The binder covers a mostly helical surface on its target, a thiamine-binding protein domain-containing protein from Thermococci. Glutamates, lysines and an arginine make much of this surface charged, while alanines, leucines and a phenylalanine offer nonpolar patches.

Target sequence: MGVIIEFVIVPLGELSLSKYIAHVVKLLEGKRVKYQLTPMGTIIEVPTLREGLKIVEEAHEAMFALGAKRVSTTIRIDDRRDKDRKMEDKVKSVFEKVRGDKD

Starting minibinder, 76 residues: GYTWADLENNPDFRAMSEEEKANFARFAREKAAELSAALKAGDTERAQDLVKFLKFSFGFLSEDQARGILEEVRQQ

Co-folded model of the target and the binder:
Amino acid sequence: MGVIIEFVIVPLGELSLSKYIAHVVKLLEGKRVKYQLTPMGTIIEVPTLREGLKIVEEAHEAMFALGAKRVSTTIRIDDRRDKDRKMEDKVKSVFEKVRGDKD
Amino acid sequence: GYTWADLENNPDFRAMSEEEKANFARFAREKAAELSAALKAGDTERAQDLVKFLKFSFGFLSEDQARGILEEVRQQ
Repeated sequence: MGVIIEFVIVPLGELSLSKYIAHVVKLLEGKRVKYQLTPMGTIIEVPTLREGLKIVEEAHEAMFALGAKRVSTTIRIDDRRDKDRKMEDKVKSVFEKVRGDKD
Repeated sequence: GYTWADLENNPDFRAMSEEEKANFARFAREKAAELSAALKAGDTERAQDLVKFLKFSFGFLSEDQARGILEEVRQQ
């Protein structure tokens, strides 16, 4: 079963977030993690909560490596063990709720 | 192992801005201090995490290279 983690990492006091966001993407690509960027943050799908949280910790630490002095990170975990749920299924479900079936 | 001198000759490091190099040095010193504490505590998992923090924060390093840098900085 998989775990869906949505996180928002905000390097506080920074004028531009683009270099920080680009680095998170590069980190996820290098680890070959299934991910999706949204306007509200980053969604990853991982085999276990422990693996997911280690990835978030690495991304959080990277913000300091890039020059941030204070970082605010919010994590939302969807750990469904009664049904196997994929990132695509979660995104599709949200669209169906708001808009109904697509063309 | 991989040393600071090796790093200074690394093409990817040399291409970094002075700000990026300063961030690297500061971050490496911070993780080296944490590594010393982890080793003293026998916390092998934490020690491995610290090496990975450097590796994944600066994408041009291998894990062995990151370990070498942290070990050298820690021994200062």

All structures here are computer models, and every effect on binding is predicted from them rather than measured. Each design makes one mutation in the baseline, the best binder so far, and only improvements are carried forward.

## Design 1: Ser57Gln

Binder serine 57, in helix 4, is mutated to glutamine. The serine rests against target Ala62, and its backbone hydrogen-bonds to target His23. The predicted interface is likely worse than the baseline's. No reliable pose emerges, but glutamine may be too long for this close approach.

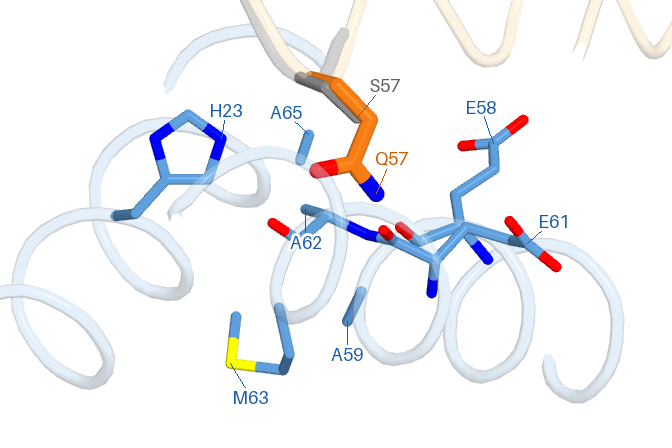
Serine 57 (old side chain, gray) to glutamine (new, orange), laid onto the earlier pose, with target residues including His23 and Ala62 in blue. Here and below, any dashes link polar atoms that lie close in one sampled model; the text follows the consensus of the predictions, so the two can differ.

## Design 2: Phe27Lys

Binder phenylalanine 27 to lysine replaces a helix 3 ring that lies against target Glu61, Phe64 and Ala65. Set against the baseline, the variant is predicted to bind less well. Its placement is uncertain, though a flexible, charged chain is presumably a poor substitute on this largely nonpolar patch.

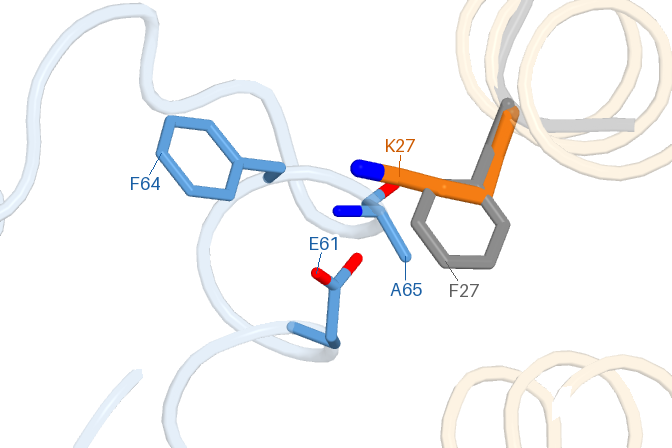
Phenylalanine 27 to lysine, laid onto the earlier pose beside target Glu61, Phe64 and Ala65.

## Design 3: Glu19Asn

Binder glutamate 19, a helix 3 residue with no persistent target contact, becomes asparagine. According to the model, this likely has little effect on binding, and glutamate stays. Asparagine finds no lasting partner either, which probably explains the indifference.

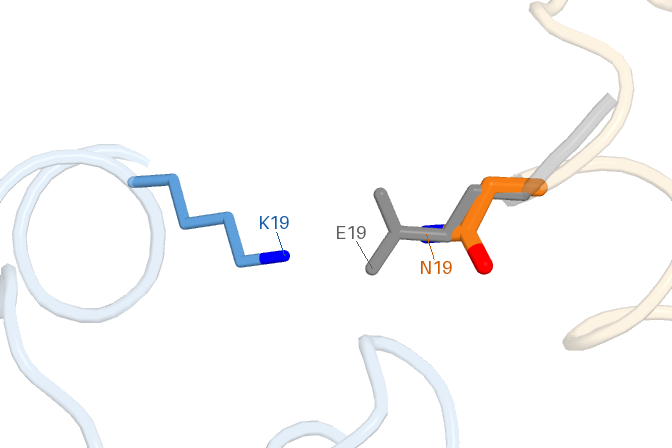
Glutamate 19 to asparagine, shown with target Lys19.

## Design 4: Phe53Ile

Binder phenylalanine 53 to isoleucine alters a helix 4 residue that touches target Glu57, Glu58 and Glu61. The computed verdict is improved binding, and this design becomes the baseline. Isoleucine still meets Glu57 and Glu61, while binder Asp49 no longer lies near the like charge of target Glu57. A compact side chain may fit among the glutamates more easily than a broad ring.

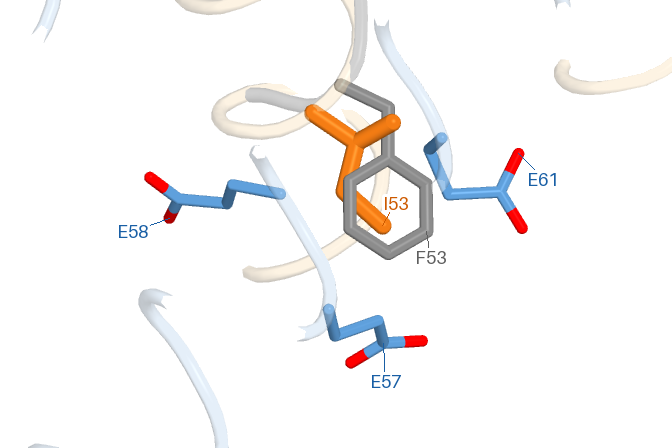
Phenylalanine 53 to isoleucine, with target Glu57, Glu58 and Glu61.

## Design 5: Gly59Leu

Binder glycine 59, a loop residue without a consistent target contact, is mutated to leucine. The mutation is predicted to strongly disfavor binding and is set aside. The model cannot settle on a pose. Perhaps this baseline has no room for leucine, although no contacts are available to confirm that.

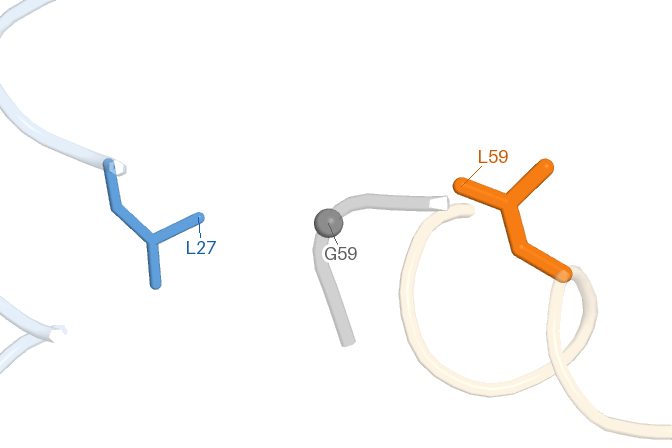
Glycine 59 to leucine, laid onto the earlier pose near target Leu27.

## Design 6: Phe27Val

Binder phenylalanine 27 to valine exchanges the ring on target Glu61, Phe64 and Ala65 for a short, branched group. The modelled interface is likely far worse than the baseline's. No dependable pose results, but nonpolar character alone seems insufficient: valine probably cannot span the patch.

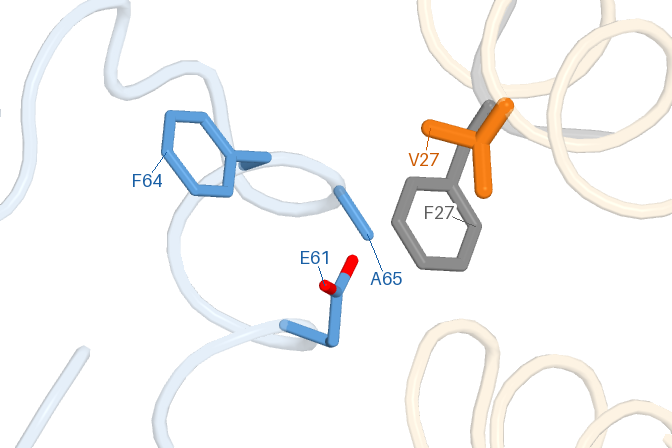
Phenylalanine 27 to valine, with target Glu61, Phe64 and Ala65.

## Design 7: Asn23Glu

Binder asparagine 23, which hydrogen-bonds from helix 3 to the backbone of target Leu66, becomes glutamate. Compared with the baseline, predicted binding is far inferior, and the new contacts are unresolved. Asparagine can donate a hydrogen bond whereas charged glutamate cannot, so the mutation may leave a negative charge facing backbone carbonyl oxygens.

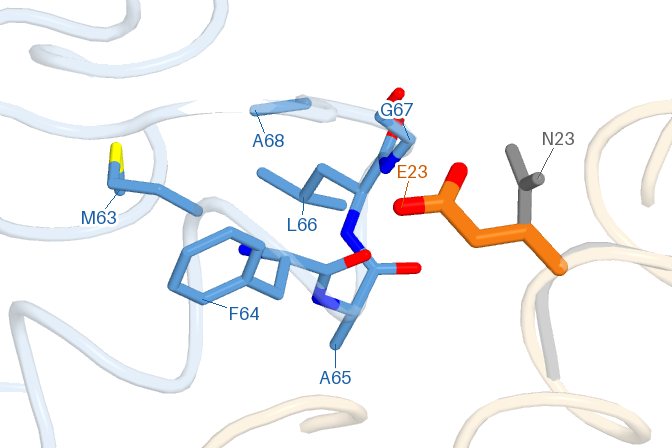
Asparagine 23 to glutamate, laid onto the earlier pose beside target Met63 through Ala68.

## Design 8: Asp49Tyr

Binder aspartate 49 to tyrosine changes a helix 4 residue that leans on target Lys54 and forms a salt bridge with it. The model indicates that this likely diminishes binding greatly, and it offers no trustworthy pose. A neutral ring cannot keep the salt bridge, and its bulk may also crowd the target helix.

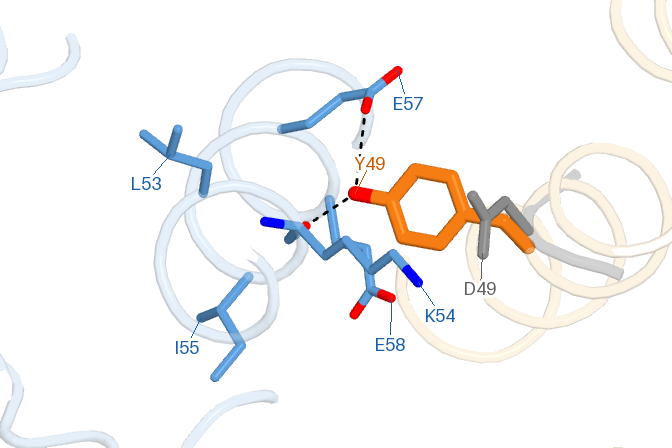
Aspartate 49 to tyrosine, with target residues including Lys54, Glu57 and Glu58.

## Design 9: Phe27Leu

Binder phenylalanine 27, still covering target Glu61, Phe64 and Ala65, is mutated to leucine. The predicted verdict is much weaker binding, with no well-defined placement. Leucine is larger than valine and better suited to a helix, so the result suggests that the patch needs the reach or flat face of a ring.

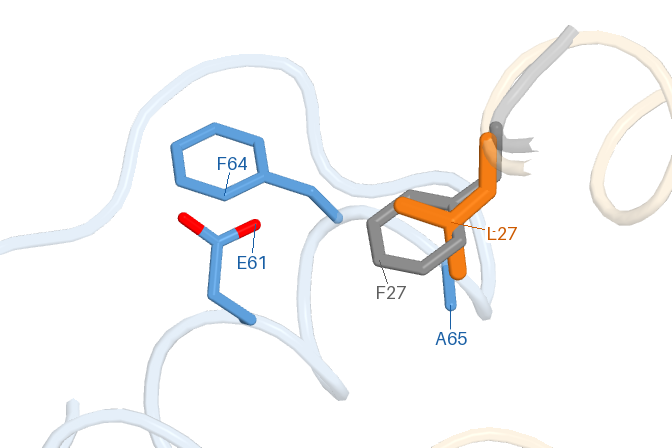
Phenylalanine 27 to leucine, laid onto the earlier pose beside target Glu61, Phe64 and Ala65.

## Design 10: Phe56Ser

Binder phenylalanine 56 to serine replaces a helix 4 ring that contacts target Leu27, Lys31 and Glu58. The mutation is predicted to favor binding and joins Ile53 in the baseline.

Serine still touches Leu27 and Glu58, and it hydrogen-bonds to Glu58. Its backbone bonds to target His23, while that of binder Ser57 ceases to, and binder Ile53 now reaches Glu58. A small hydroxyl group plausibly suits the target's carboxylate better than a bulky ring does.

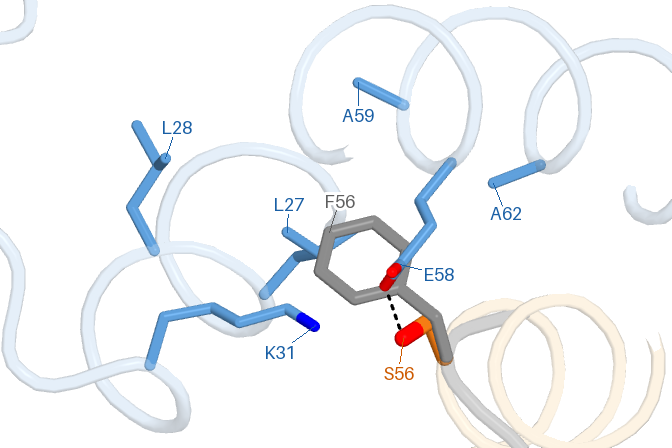
Phenylalanine 56 to serine, with target residues including Leu27, Lys31 and Glu58.

## Design 11: Ser56Lys

Binder serine 56, which touches target Leu27 and hydrogen-bonds to target His23 and Glu58, becomes lysine. The computed interface is likely far worse than the baseline's, and its geometry is uncertain. Although lysine could in principle pair with Glu58, it is probably too long to replace serine's short hydrogen bond, and target Lys31 may repel it.

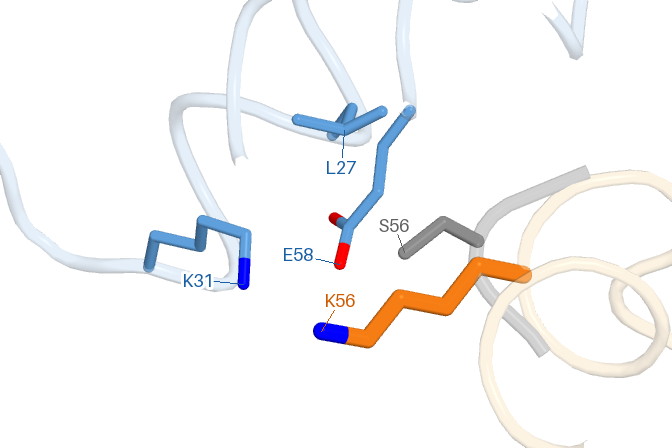
Serine 56 to lysine, with target Leu27, Lys31 and Glu58.

## Design 12: Ser57Gln

Binder serine 57 to glutamine is now made alongside Ile53 and Ser56. Here the serine contacts only target Ala62. Set against this baseline, the variant has far inferior predicted binding and no reliable pose. The penalty persists with no His23 bond to lose at this position, which points to size as the likely problem.

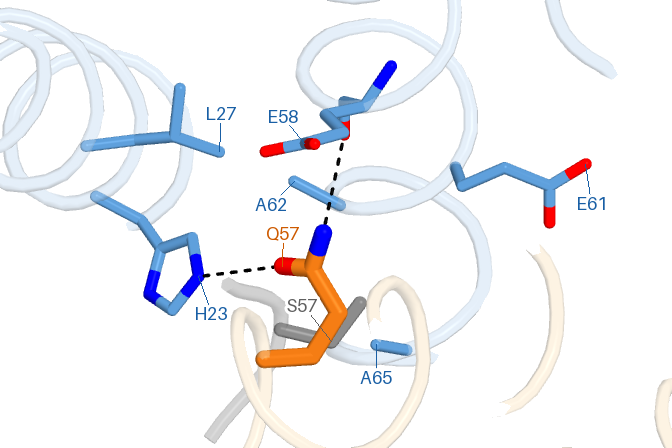
Serine 57 to glutamine, with target residues including His23, Ala62 and Ala65.

## Design 13: Gly59Leu

Binder glycine 59 to leucine is likewise made alongside Ile53 and Ser56. The glycine still has no regular partner on the target. By the model's account, the mutation likely enhances binding greatly, and it enters the baseline.

Leucine nestles against target His23, Lys26 and Leu27, probably burying nonpolar surface that glycine leaves open. Elsewhere, binder Arg26 is no longer near the like charge of target Lys69, although binder Asp49 again approaches target Glu57. This design differs from design 5 only at binder position 56, so the reversal traces to that residue. Phe56 also contacts target Leu27, and replacing it with serine may free the space that leucine needs.

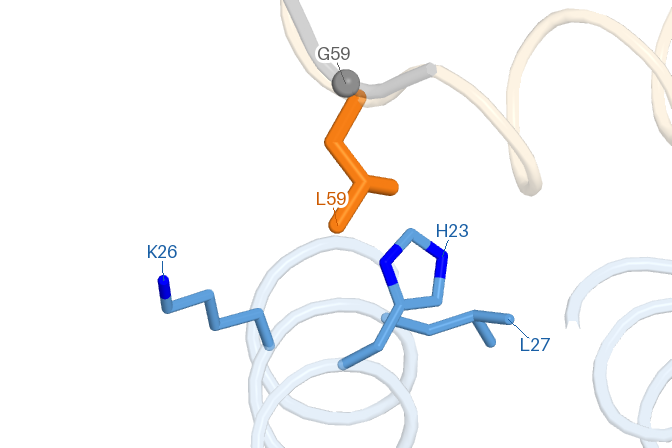
Glycine 59 to leucine, with target His23, Lys26 and Leu27.

## Design 14: Phe27Tyr

Binder phenylalanine 27 to tyrosine adds a hydroxyl to the ring on target Glu61, Phe64 and Ala65. The modelled verdict is weaker binding. Tyrosine keeps these contacts and hydrogen-bonds to the backbone and side chain of Glu61, but binder Ile53 loses touch with target Glu58. The new bonds may not repay the cost of stripping water from the hydroxyl and shifting the packing.

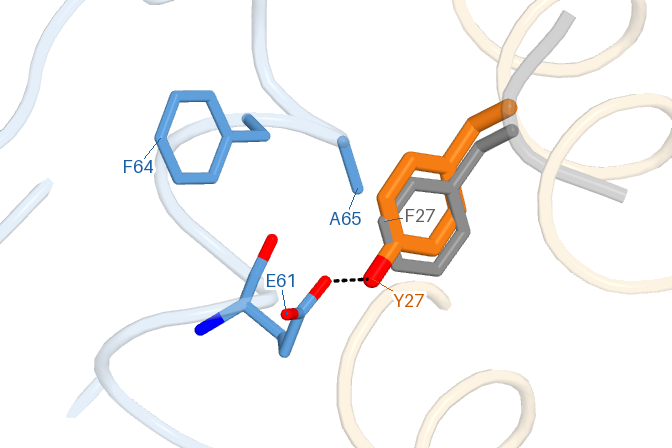
Phenylalanine 27 to tyrosine, with target Glu61, Phe64 and Ala65.

## Design 15: Ile53Lys

Binder isoleucine 53, seated among target Glu57, Glu58 and Glu61, becomes lysine. This mutation is expected to strongly disfavor binding. Lysine touches Glu57 and Glu61 and forms a salt bridge with Glu57, but binder Arg46 loses its own bridge to that residue. Binder Phe27 also parts from target Phe64, and binder Asp49 no longer packs against target Lys54. The new charge appears merely to displace an existing partner while loosening the fit.

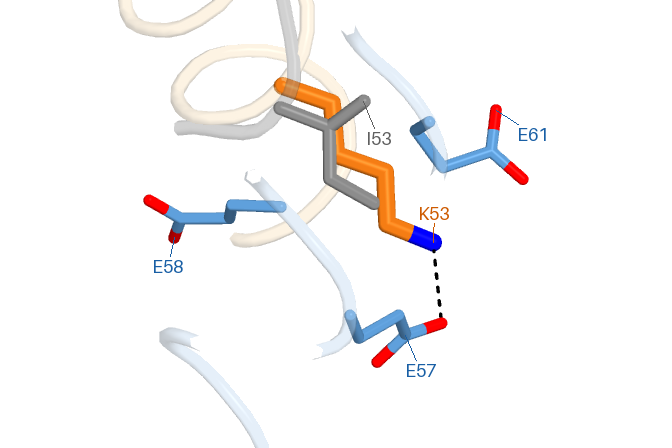
Isoleucine 53 to lysine, with target Glu57, Glu58 and Glu61.

## Design 16: Phe27Arg

Binder phenylalanine 27 to arginine puts a positive charge where the ring meets target Glu61, Phe64 and Ala65. The predicted interface is likely far worse than the baseline's. Arginine forms a salt bridge with Glu61 and touches Phe64, but leaves Ala65. Binder Arg26 loses its hydrogen bond to the Phe64 backbone, while binder Asn23 gains bonds to the backbones of Phe64 and Ala65. These polar gains apparently cannot replace the ring's packing.

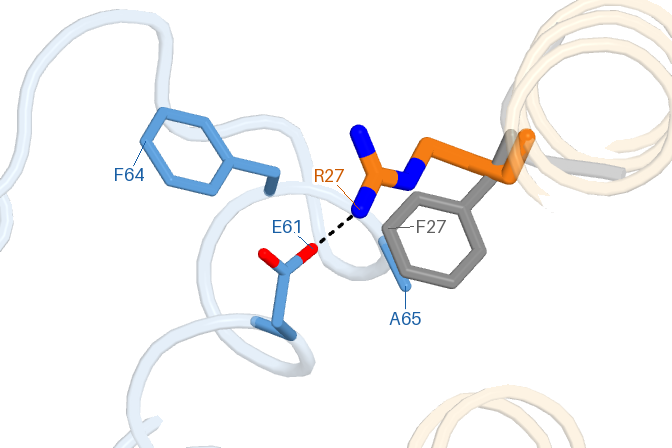
Phenylalanine 27 to arginine, with target Glu61, Phe64 and Ala65.

## Design 17: Glu45Met

Binder glutamate 45, which forms salt bridges from helix 4 to target Arg50 and Lys54, is mutated to methionine. Predicted binding is about the same as the baseline's, so glutamate stays. Methionine gives up the bridges and lies against Arg50. That packing may offset the loss, or the bridges may contribute little.

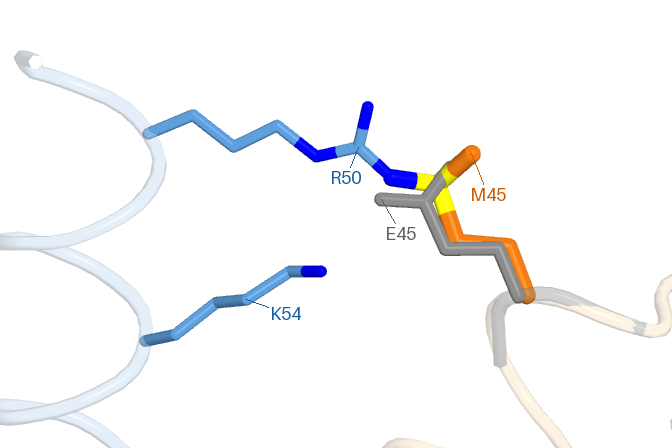
Glutamate 45 to methionine, with target Arg50 and Lys54.

## What the target wants

The best binder is design 13, which combines phenylalanine 53 to isoleucine, phenylalanine 56 to serine and glycine 59 to leucine. Its predicted binding is far better than that of the starting design, and its interface is modelled with confidence.

Final sequence: GYTWADLENNPDFRAMSEEEKANFARFAREKAAELSAALKAGDTERAQDLVKILKSSFLFLSEDQARGILEEVRQQ

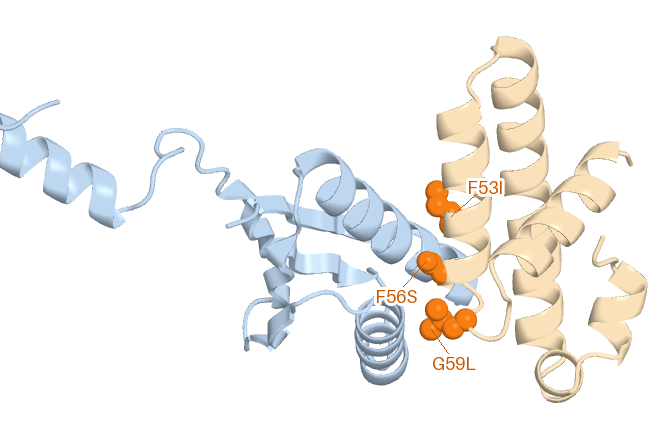
The final complex, with the target pale blue, the binder pale orange and the mutated side chains Ile53, Ser56 and Leu59 as orange spheres.

The predictions favor phenylalanine at binder position 27, covering target Glu61, Phe64 and Ala65, and a compact nonpolar isoleucine at 53 among the target's glutamates. They favor small serines at binder positions 56 and 57, the first bonding to target Glu58 and the second fitting against target Ala62. Leucine at 59 adds packing on target His23, Lys26 and Leu27, helping when position 56 is serine but hurting when it is phenylalanine.

Around this center, binder Asp49 is best kept for its bridge to target Lys54. Binder Asn23 is preferred to glutamate, although its hydrogen bond is not among the final contacts. Binder Lys31 and Arg46 pair with target Glu61 and Glu57 but are untested, while positions 19 and 45 tolerate the mutations tried. The predictions argue against long side chains at 56 and 57, and against positive charges at 27, 53 or 56, however inviting the nearby glutamates look.